# An antibody Fv against a UBC core domain

The surface this antibody covers lies on a eukaryotic UBC core domain-containing protein. It includes a helical face rich in small and nonpolar side chains, an acidic loop that follows the helix, and neighbouring loops bearing prolines and aromatic rings.

Target sequence: MSACAVKRLAAELRGVERDPPPYITPRPLPSDILKWYFVIRGPKDTPYETGIYMGKLVFPEDYPFKPPAIYMCTPNGRFRTNVKLCLSMSDFHPETWNPVWSVSAVLTGLLSFMVGTEDTFGSIGTSEFEKIKMAKVWPIK

Starting heavy-chain and light-chain variable domains: VH: QVQLQQSGADLVRPGASVKLSCTASGFTISGFGIHWVKQRPEQGLEWIGRINLRVGSIKYAPKFQDKATLTADTSSNTAYLQLSSLTSEDTAVYYCGRIGFFGSWGQGTTLTVSS VL: DIVMTQSQKLMSTSVGDRVSITCKASQIVSFVLAWYQQKPGQSPKPLIYLASRRHTGVPDRFTGSGSGTDFTLTINNVQSDDLADYFCLQDSQWPLTFGAGTKLELK

The predicted pose of the binder on its target:
């Protein structure tokens, strides 16, 4: 376990608490600061409105010099669940990683991919209607 | 360190075709959507389309579906915009780039279509 | 297609002023709106994404606001380096569409 990664993420947790990413509430596991969960509240005026979406970040021991892995856990119609997403701020693309990016910046980037038209590895094609349907089902479960 | 280097200015005749190139350094084009945009002084910026090799998806704006063809070559890390049946309306600066969080654009290629 | 309207084509200002550039979408685009800066002979430079988030290296005097259909780019304490064309872009729906631009120049 890297003391550098633990110190950096502890500082980033305080930063996220002061200035959280839009629509997203991240939190570390109490027992392992290298693993974080986040909850996305479906933004207004998107197919995700009313939905609640959970995902996770898995940080390497040499964070911030290497990027985290990013996963979506809740069905959402935009990303495949429980597989690593191929985002340029994730461990699929370490060559484009910027060590100064915070957890808040990474999650804001994920939100940009979610609500925008851009596709990446791990994205799926569903209709707007199917996304709306998924958004309504998940708050019950 | 991230750069998109576009091909140089070109002068072509009406009716011809041209293929403009966009070579990336500092990132792999197969990991991103590569967008193409046309700019004319009086008409502003127009989105032509996007190629995304990772998901095998190419999207075009309706007005460019019969004008533009987007391709890419992962071995040379280069994206291409081919324009066919050129007219004076195709005279413009053409940009390639990434949009959103990772936004970055090439320097542009000036295309002049003249008889 | 969603039409993005920037009602002001040209705005004259002085160094130190506060300027607001507007962009209106013909349909709801939520907050999926970007702002770009373009200087003569240069490619567009990303300023704002997701309506209000600054790209890396963009000074704090640039702020974006709005959602739905009405958006504003505000430049506080205008500097001479800020004199450029400014464009909005919606990325909510295909095809992507730009505003016609607003040129910011010195009085």
């Amino acid at each position: 376990m890297s003391a550098c990664a633990v110190k950096r993420l502890a500082a980033e947790l305080r930063g996220v608490e002061r200035d959280p990413p839009p629509y997203i509430t991240p939190r570390p596991l109490p027992s392992d600061i290298l693993k974080w969960y986040f909850v996305i509240r479906g933004p207004k005026d998107t197919p995700y409105e009313t939905g609640i979406y959970m995902g996770k970040l898995v940080f390497p021991e040499d964070y911030p010099f290497k990027p985290p892995a990013i996963y979506m856990c809740t069905p959402n119609g935009r990303f495949r669940t429980n597989v690593k997403l191929c985002l340029s701020m994730s461990d699929f693309h370490p060559e484009t990683w910027n060590p100064v990016w915070s957890v808040s910046a990474v999650l804001t980037g994920l939100l940009s991919f979610m609500v925008g038209t851009e596709d990446t590895f791990g994205s799926i094609g569903t209709s707007e209607f199917e996304k709306i349907k998924m958004a309504k089902v998940w708050p019950i479960k | 360190q991230v750069q998109l280097q576009q091909s140089g200015a070109d002068l072509v005749r009406p009716g011809a075709s041209v293929k403009l190139s966009c070579t990336a350094s500092g990132f792999t084009i197969s990991g991103f959507g590569i967008h193409w945009v046309k700019q004319r002084p009086e008409q502003g910026l127009e989105w032509i389309g996007r190629i995304n090799l990772r998901v095998g998806s190419i999207k075009y704006a309706p007005k460019f579906q019969d004008k533009a063809t987007l391709t890419a070559d992962t071995s040379s890390n280069t994206a291409y915009l081919q324009l066919s049946s050129l007219t004076s309306e195709d005279t413009a600066v053409y940009y390639c780039g990434r949009i959103g969080f990772f936004g970055s654009w090439g320097q542009g290629t000036t295309l002049t279509v003249s008889s | 297609d969603i039409v993005m309207t920037q009602s002001q084509k040209l705005m004259s200002t002085s160094v130190g002023d506060r300027v607001s550039i507007t962009c209106k979408a013909s349909q709801i685009v939520s907050f999926v709106l970007a702002w770009y800066q373009q200087k003569p002979g240069q490619s567009p430079k990303p300023l704002i994404y997701l309506a209000s988030r600054r790209h890396t290296g963009v000074p704090d005097r640039f702020t974006g606001s709005g959602s739905g259909t009405d958006f504003t780019l505000t430049i506080n304490n205008v500097q001479s380096d800020d004199l450029a064309d400014y464009f909005c872009l919606q990325d909510s729906q295909w095809p992507l569409t730009f505003g016609a631009g607003t040129k910011l120049e010195l009085k």

Residues are numbered sequentially along each chain, without an antibody numbering scheme. All structures and binding effects here are computed, not measured.

## The helical face and its borders

The first design makes light-chain Phe31Met in CDR-L1, where the phenylalanine rests against target Tyr23, Pro43, Leu111 and Val115. The change is predicted to destabilize binding, so the starting design stays. Methionine reaches the same residues, and light-chain Tyr49 gains contact with target Ser112, but heavy-chain Asn52 loses its hydrogen bond to target Glu118. The cost may therefore arise away from the substitution itself.

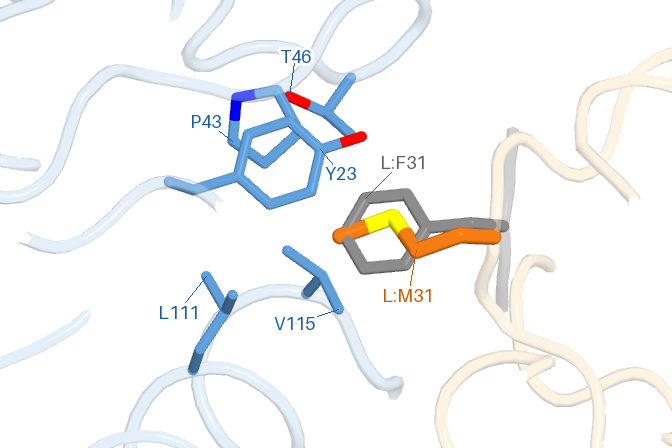
Light-chain Phe31Met is shown with the old side chain in gray, the new one in orange, and target Tyr23, Pro43, Leu111 and Val115 in blue. Each close-up shows one of several predicted models, with close polar atoms joined by dashes; some don't hold up in repeat predictions, and the text doesn't count them.

Heavy-chain Phe102Gly removes a CDR-H3 ring that lies against target Ser88, Met89, Trp101 and Phe113. With this substitution, the binder is expected to bind more tightly, and it becomes the best design so far. Glycine only grazes target Trp101, but other residues gain: heavy-chain Phe32 meets target His93, the backbone of heavy-chain Phe101 hydrogen-bonds to target Ser88, and light-chain Tyr49 hydrogen-bonds to target Thr108. For all its contacts, the ring may have kept its neighbours from settling.

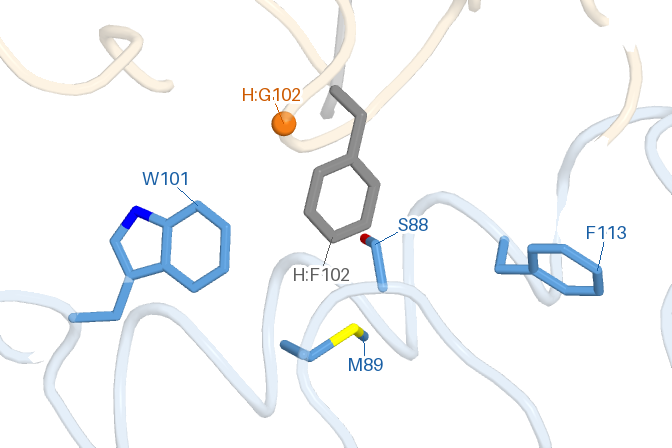
Heavy-chain Phe102Gly is shown with target Ser88, Met89, Trp101 and Phe113.

Heavy-chain Arg54Lys alters a CDR-H2 residue that leans on target Phe121. Predicted affinity is about the same, and arginine is kept. Lysine makes the same contact, which suggests that either long, positively charged side chain serves.

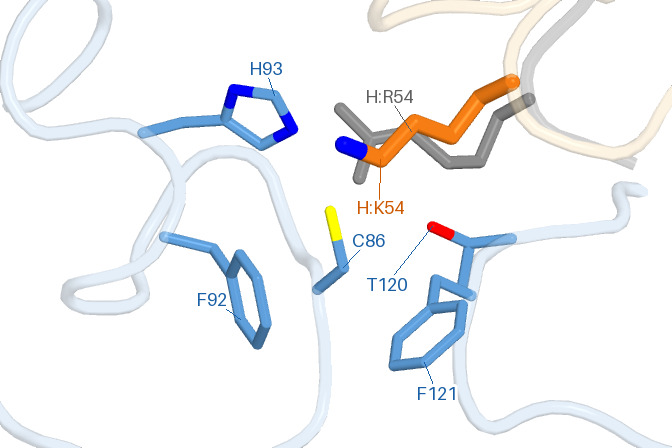
Heavy-chain Arg54Lys appears beside target Cys86, Phe92 and Phe121.

Light-chain Leu50Phe enlarges a CDR-L2 side chain that sits on target Thr108, Leu111 and Ser112. The computed verdict is strongly destabilizing for binding, and leucine stays. The antibody can no longer be placed reliably on the target, so the new contacts are unknown. A rigid ring may be too bulky this close to the helix.

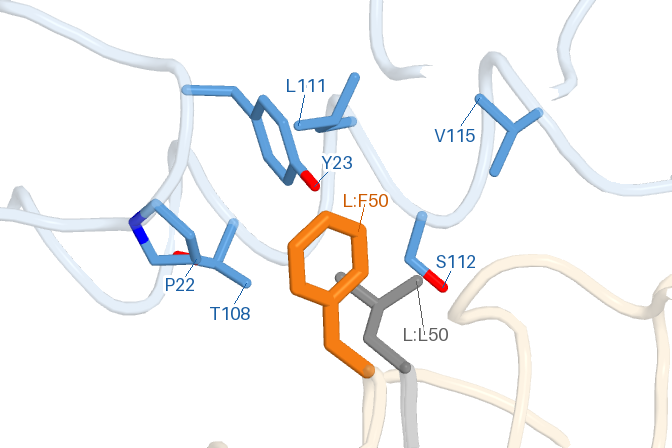
Light-chain Leu50Phe is shown with target Tyr23, Thr108, Leu111 and Ser112.

## Around the acidic loop

Heavy-chain Gly33Arg adds a long, charged side chain in CDR-H1, where glycine just brushes target Glu118. The binder is expected to bind far less tightly, and the substitution is dropped. No dependable model of the complex emerges. Although arginine complements glutamate in charge, there is probably no room for it here.

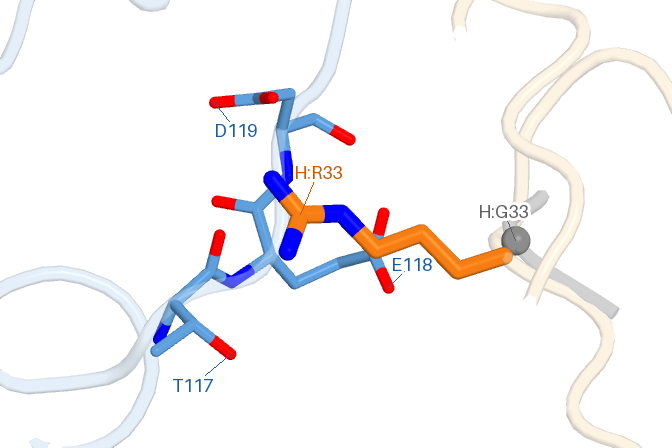
Heavy-chain Gly33Arg is overlaid on the earlier design's pose, near target Thr117, Glu118 and Asp119.

Heavy-chain Arg50Pro replaces the CDR-H2 arginine that forms salt bridges with target Glu118 and Asp119. Predicted affinity falls sharply, so arginine remains. The bound arrangement becomes uncertain. Proline cannot pair with these acids and may also distort the backbone, and either effect could account for the loss.

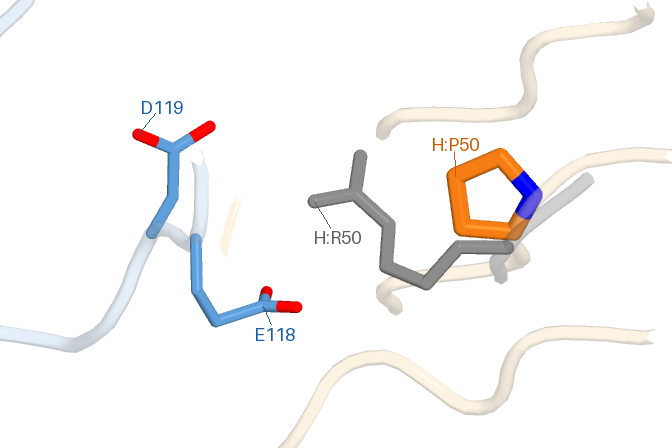
Heavy-chain Arg50Pro is overlaid on the earlier design's pose, beside target Glu118 and Asp119.

The next design combines heavy-chain His35Tyr/Val55Asp with light-chain Ile28Gln/Thr56Ala. Heavy-chain His35 hydrogen-bonds to target Glu118, and heavy-chain Val55 lies against target Asp119 and Thr120. Light-chain Ile28 touches target Asp45, and light-chain Thr56 hydrogen-bonds to target Trp101. Together the changes are predicted to be strongly destabilizing for binding, and none is kept. The model gives no trustworthy placement. Repulsion between the new aspartate and the acidic loop is plausible, as is the loss of hydrogen bonds, but no single substitution can be blamed.

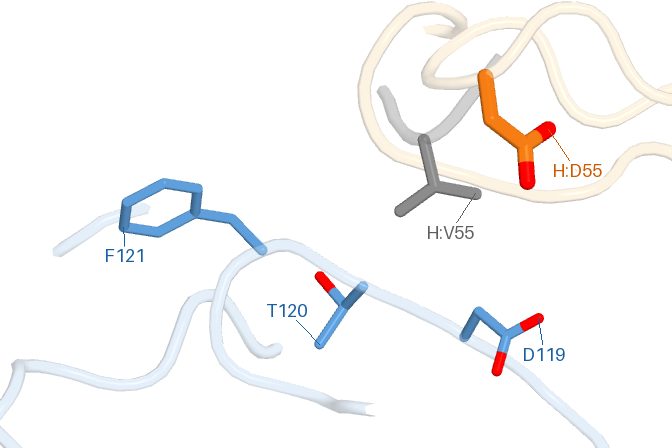
Heavy-chain Val55Asp is overlaid on the earlier design's pose, with target Asp119, Thr120 and Phe121.

## The heavy chain near target Trp101 and Glu95

Heavy-chain Phe101Leu changes a CDR-H3 residue whose ring covers target Met89, Trp101, Ala105 and Gly109 while its backbone hydrogen-bonds to target Ser88. With leucine, the binder is expected to bind less tightly, so phenylalanine stays. Leucine keeps the backbone bond and still touches target Met89 and Trp101, and light-chain Arg53 gains contact with target Thr108. However, the contacts with target Ala105 and Gly109 disappear. Such small residues leave a shallow hollow on a helix, which the larger ring probably fills better.

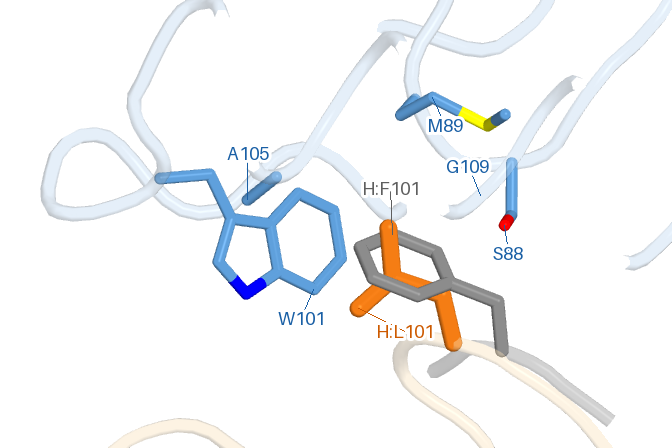
Heavy-chain Phe101Leu is shown with target Ser88, Met89, Trp101, Ala105 and Gly109.

Heavy-chain Thr28Glu alters a CDR-H1 residue in only glancing contact with target Glu95. Modelled affinity is essentially maintained, and threonine is retained. The new glutamate also scarcely reaches the target, so the like charges can presumably stay apart in solvent.

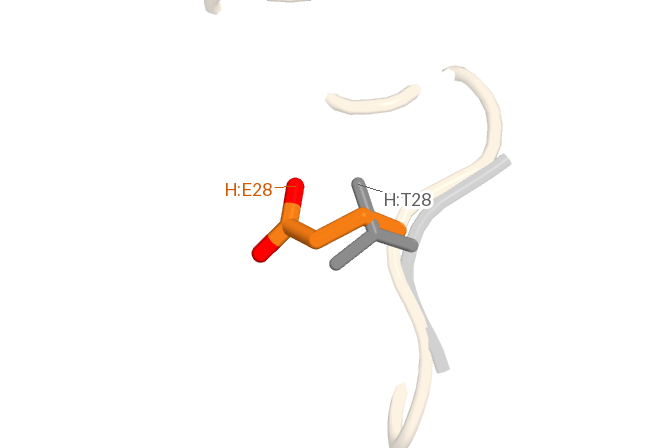
Heavy-chain Thr28Glu is shown with no target residue close enough to be drawn.

## CDR-L1 and the loop around target Asp45

Light-chain Phe31Met now returns on the background of heavy-chain Phe102Gly, with the ring again touching target Tyr23, Pro43, Leu111 and Val115. The computed verdict is stabilizing for binding, making this the best design so far. Methionine keeps those contacts, while light-chain Arg53 gains a hydrogen bond to target Ser104 and contact with target Thr108. This time heavy-chain Asn52 loses no bond. The same substitution thus has opposite predicted effects in backgrounds that differ at one residue. Perhaps removing the heavy-chain ring lets the antibody sit in a way that suits the flexible methionine.

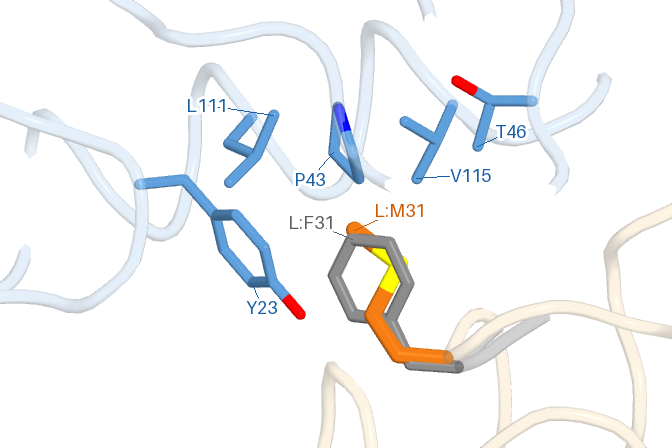
Light-chain Phe31Met appears among target Tyr23, Pro43, Thr46, Leu111 and Val115.

Light-chain Ser30His replaces a serine that hydrogen-bonds to the backbone of target Lys44 and touches target Asp45. The binder is expected to bind much less tightly, and serine stays. Histidine bonds to the backbone of target Asp45 instead and spreads over Asp45, Thr46 and Pro47, while light-chain Val32 gains target Gly116. Meanwhile, light-chain Met31 loses target Leu111 and Val115. The larger residue seems to gain loop contacts at the expense of more valuable nonpolar packing on the helix.

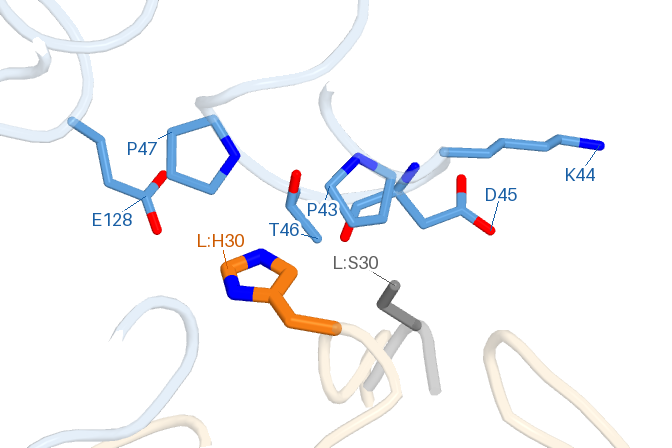
Light-chain Ser30His is shown with target Lys44, Asp45, Thr46 and Pro47.

Light-chain Ser30Asp puts an acid in place of the same serine, next to target Lys44 and Asp45. Predicted affinity worsens greatly, and the change is discarded. No reliable binding geometry is found. Aspartate lacks serine's hydrogen-bond-donating hydroxyl and may repel target Asp45. Taken with the histidine result, this suggests a need for a small, neutral, polar residue.

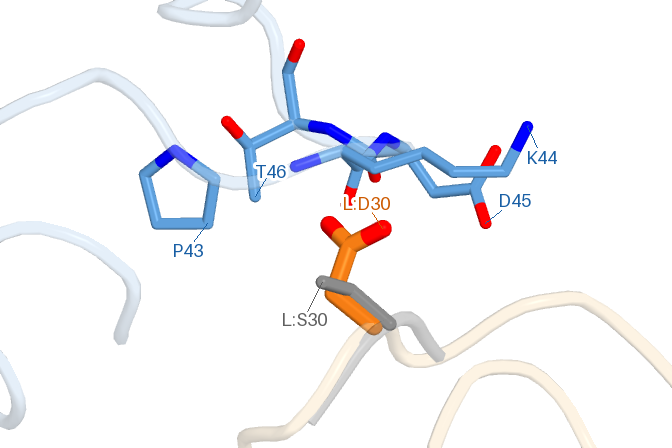
Light-chain Ser30Asp is overlaid on the earlier design's pose, near target Pro43, Lys44, Asp45 and Thr46.

## Where the helix meets the acidic loop

Another design joins heavy-chain Gly26Arg/Leu53Pro/Gly100Gln with light-chain Ser92Asn. Heavy-chain Gly26 skims target Glu95, light-chain Ser92 skims target Thr117, and heavy-chain Leu53 and Gly100 make no consistent contact. The combination is predicted to stabilize binding, and all four substitutions enter the best design so far.

Heavy-chain Gln100 now lies against target Phe113 and Glu118. Heavy-chain Arg26 remains marginal, heavy-chain Pro53 still has no lasting contact, and light-chain Asn92 only brushes target Asp45, Val115 and Thr117. Elsewhere, heavy-chain Ser57 gains a hydrogen bond to target Asp119, and light-chain Asp91 gains contact with target Gly116 and a bond to the backbone of target Thr117. Heavy-chain Asn52 loses its bond to target Glu118, and heavy-chain Arg54 leaves target Thr120. Glutamine may fill a gap left by glycine, but its contribution cannot be separated from the others.

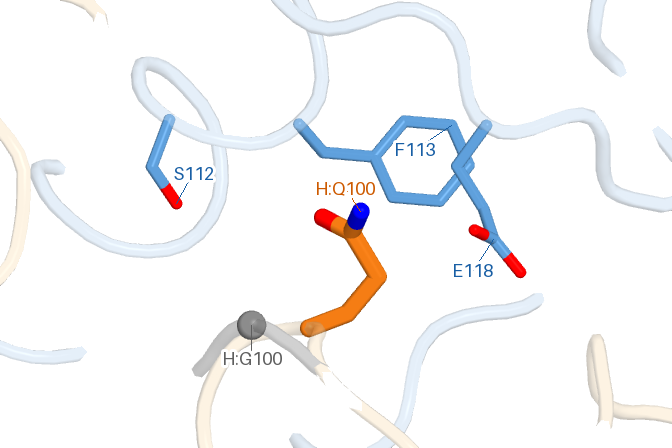
Heavy-chain Gly100Gln is shown with target Ser112, Phe113 and Glu118.

Light-chain Leu50Ile revisits the leucine on target Thr108, Leu111 and Ser112. With isoleucine, the binder is expected to bind about as tightly, and leucine is kept. The isomer retains target Thr108 and Ser112 but gives up Leu111. Set beside the phenylalanine result, this suggests that size matters more here than exact branching.

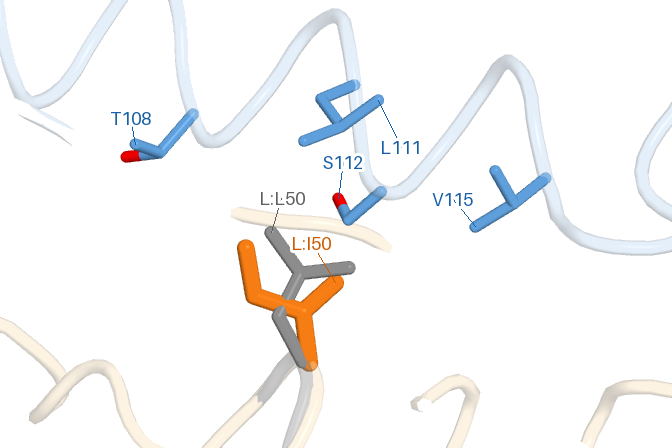
Light-chain Leu50Ile appears beside target Thr108, Leu111, Ser112 and Val115.

Light-chain Leu96Phe changes a CDR-L3 residue that hardly reaches target Thr117. Computed affinity worsens, so leucine stays. The ring makes no firmer contact, and light-chain Asp91 loses its contact with target Gly116 and its hydrogen bonds to the backbone of target Thr117. The extra bulk probably nudges CDR-L3 out of alignment with the target loop.

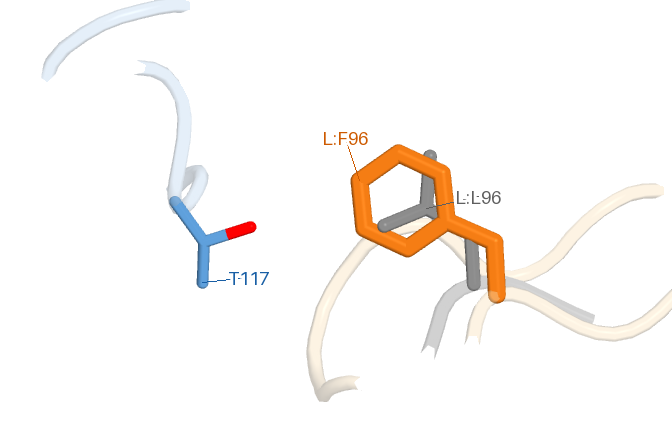
Light-chain Leu96Phe is shown with target Thr117.

Light-chain Val32Tyr replaces a CDR-L1 valine that rests on target Val115. The predicted verdict is strongly destabilizing for binding, and valine remains. The complex cannot be modelled with confidence, though a likely explanation is that tyrosine overfills a space suited to valine.

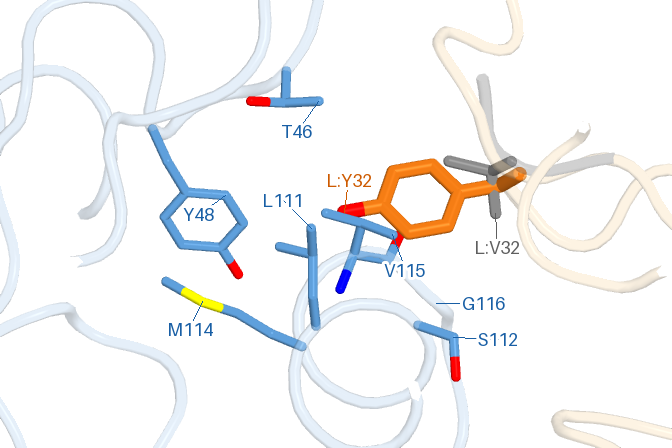
Light-chain Val32Tyr is overlaid on the earlier design's pose, near target Leu111, Ser112, Met114, Val115 and Gly116.

## The interface as a whole

The best design overall carries heavy-chain Gly26Arg/Leu53Pro/Gly100Gln/Phe102Gly and light-chain Phe31Met/Ser92Asn. It is predicted to bind far better than the starting design, and its interface is modelled with confidence.

Final sequences: VH: QVQLQQSGADLVRPGASVKLSCTASRFTISGFGIHWVKQRPEQGLEWIGRINPRVGSIKYAPKFQDKATLTADTSSNTAYLQLSSLTSEDTAVYYCGRIQFGGSWGQGTTLTVSS VL: DIVMTQSQKLMSTSVGDRVSITCKASQIVSMVLAWYQQKPGQSPKPLIYLASRRHTGVPDRFTGSGSGTDFTLTINNVQSDDLADYFCLQDNQWPLTFGAGTKLELK

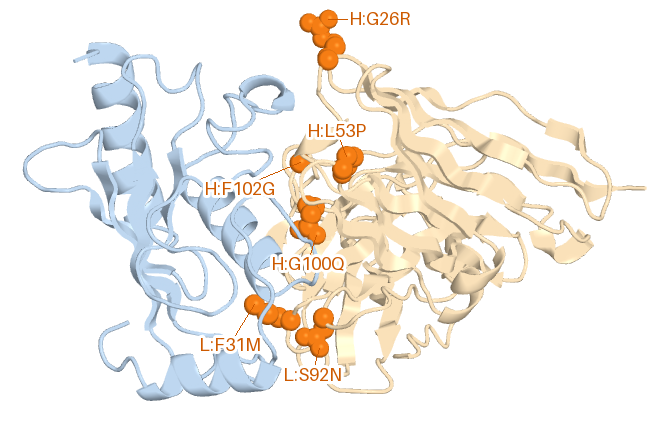
The final complex is shown with the target in pale blue, the binder in pale orange, and side chains that differ from the start as orange spheres.

At the target's acidic loop, the predictions favor positive charge and hydrogen-bond partners. Heavy-chain Arg50 pairs with target Asp119, supported along the loop by heavy-chain His35, Asn52 and Ser57, while light-chain Asp91 holds target Thr117. Glycine at heavy-chain position 33 appears to leave room for target Glu118.

On the helical face, they favor nonpolar side chains matched to the available space: an aromatic ring at heavy-chain 101, glycine at heavy-chain 102, leucine or isoleucine at light-chain 50, and a compact valine at light-chain 32. Methionine at light-chain 31 is favored only once heavy-chain Phe102 has become glycine. Beside it, light-chain Ser30 suits the backbone of target Lys44. Heavy-chain positions 28 and 54 tolerate the substitutions tried.

The predictions argue against aromatic bulk at light-chain 32, 50 and 96, histidine or aspartate at light-chain 30, arginine at heavy-chain 33, and proline at heavy-chain 50. They favor side chains that let their neighbours stay well seated, even when that means making fewer contacts themselves.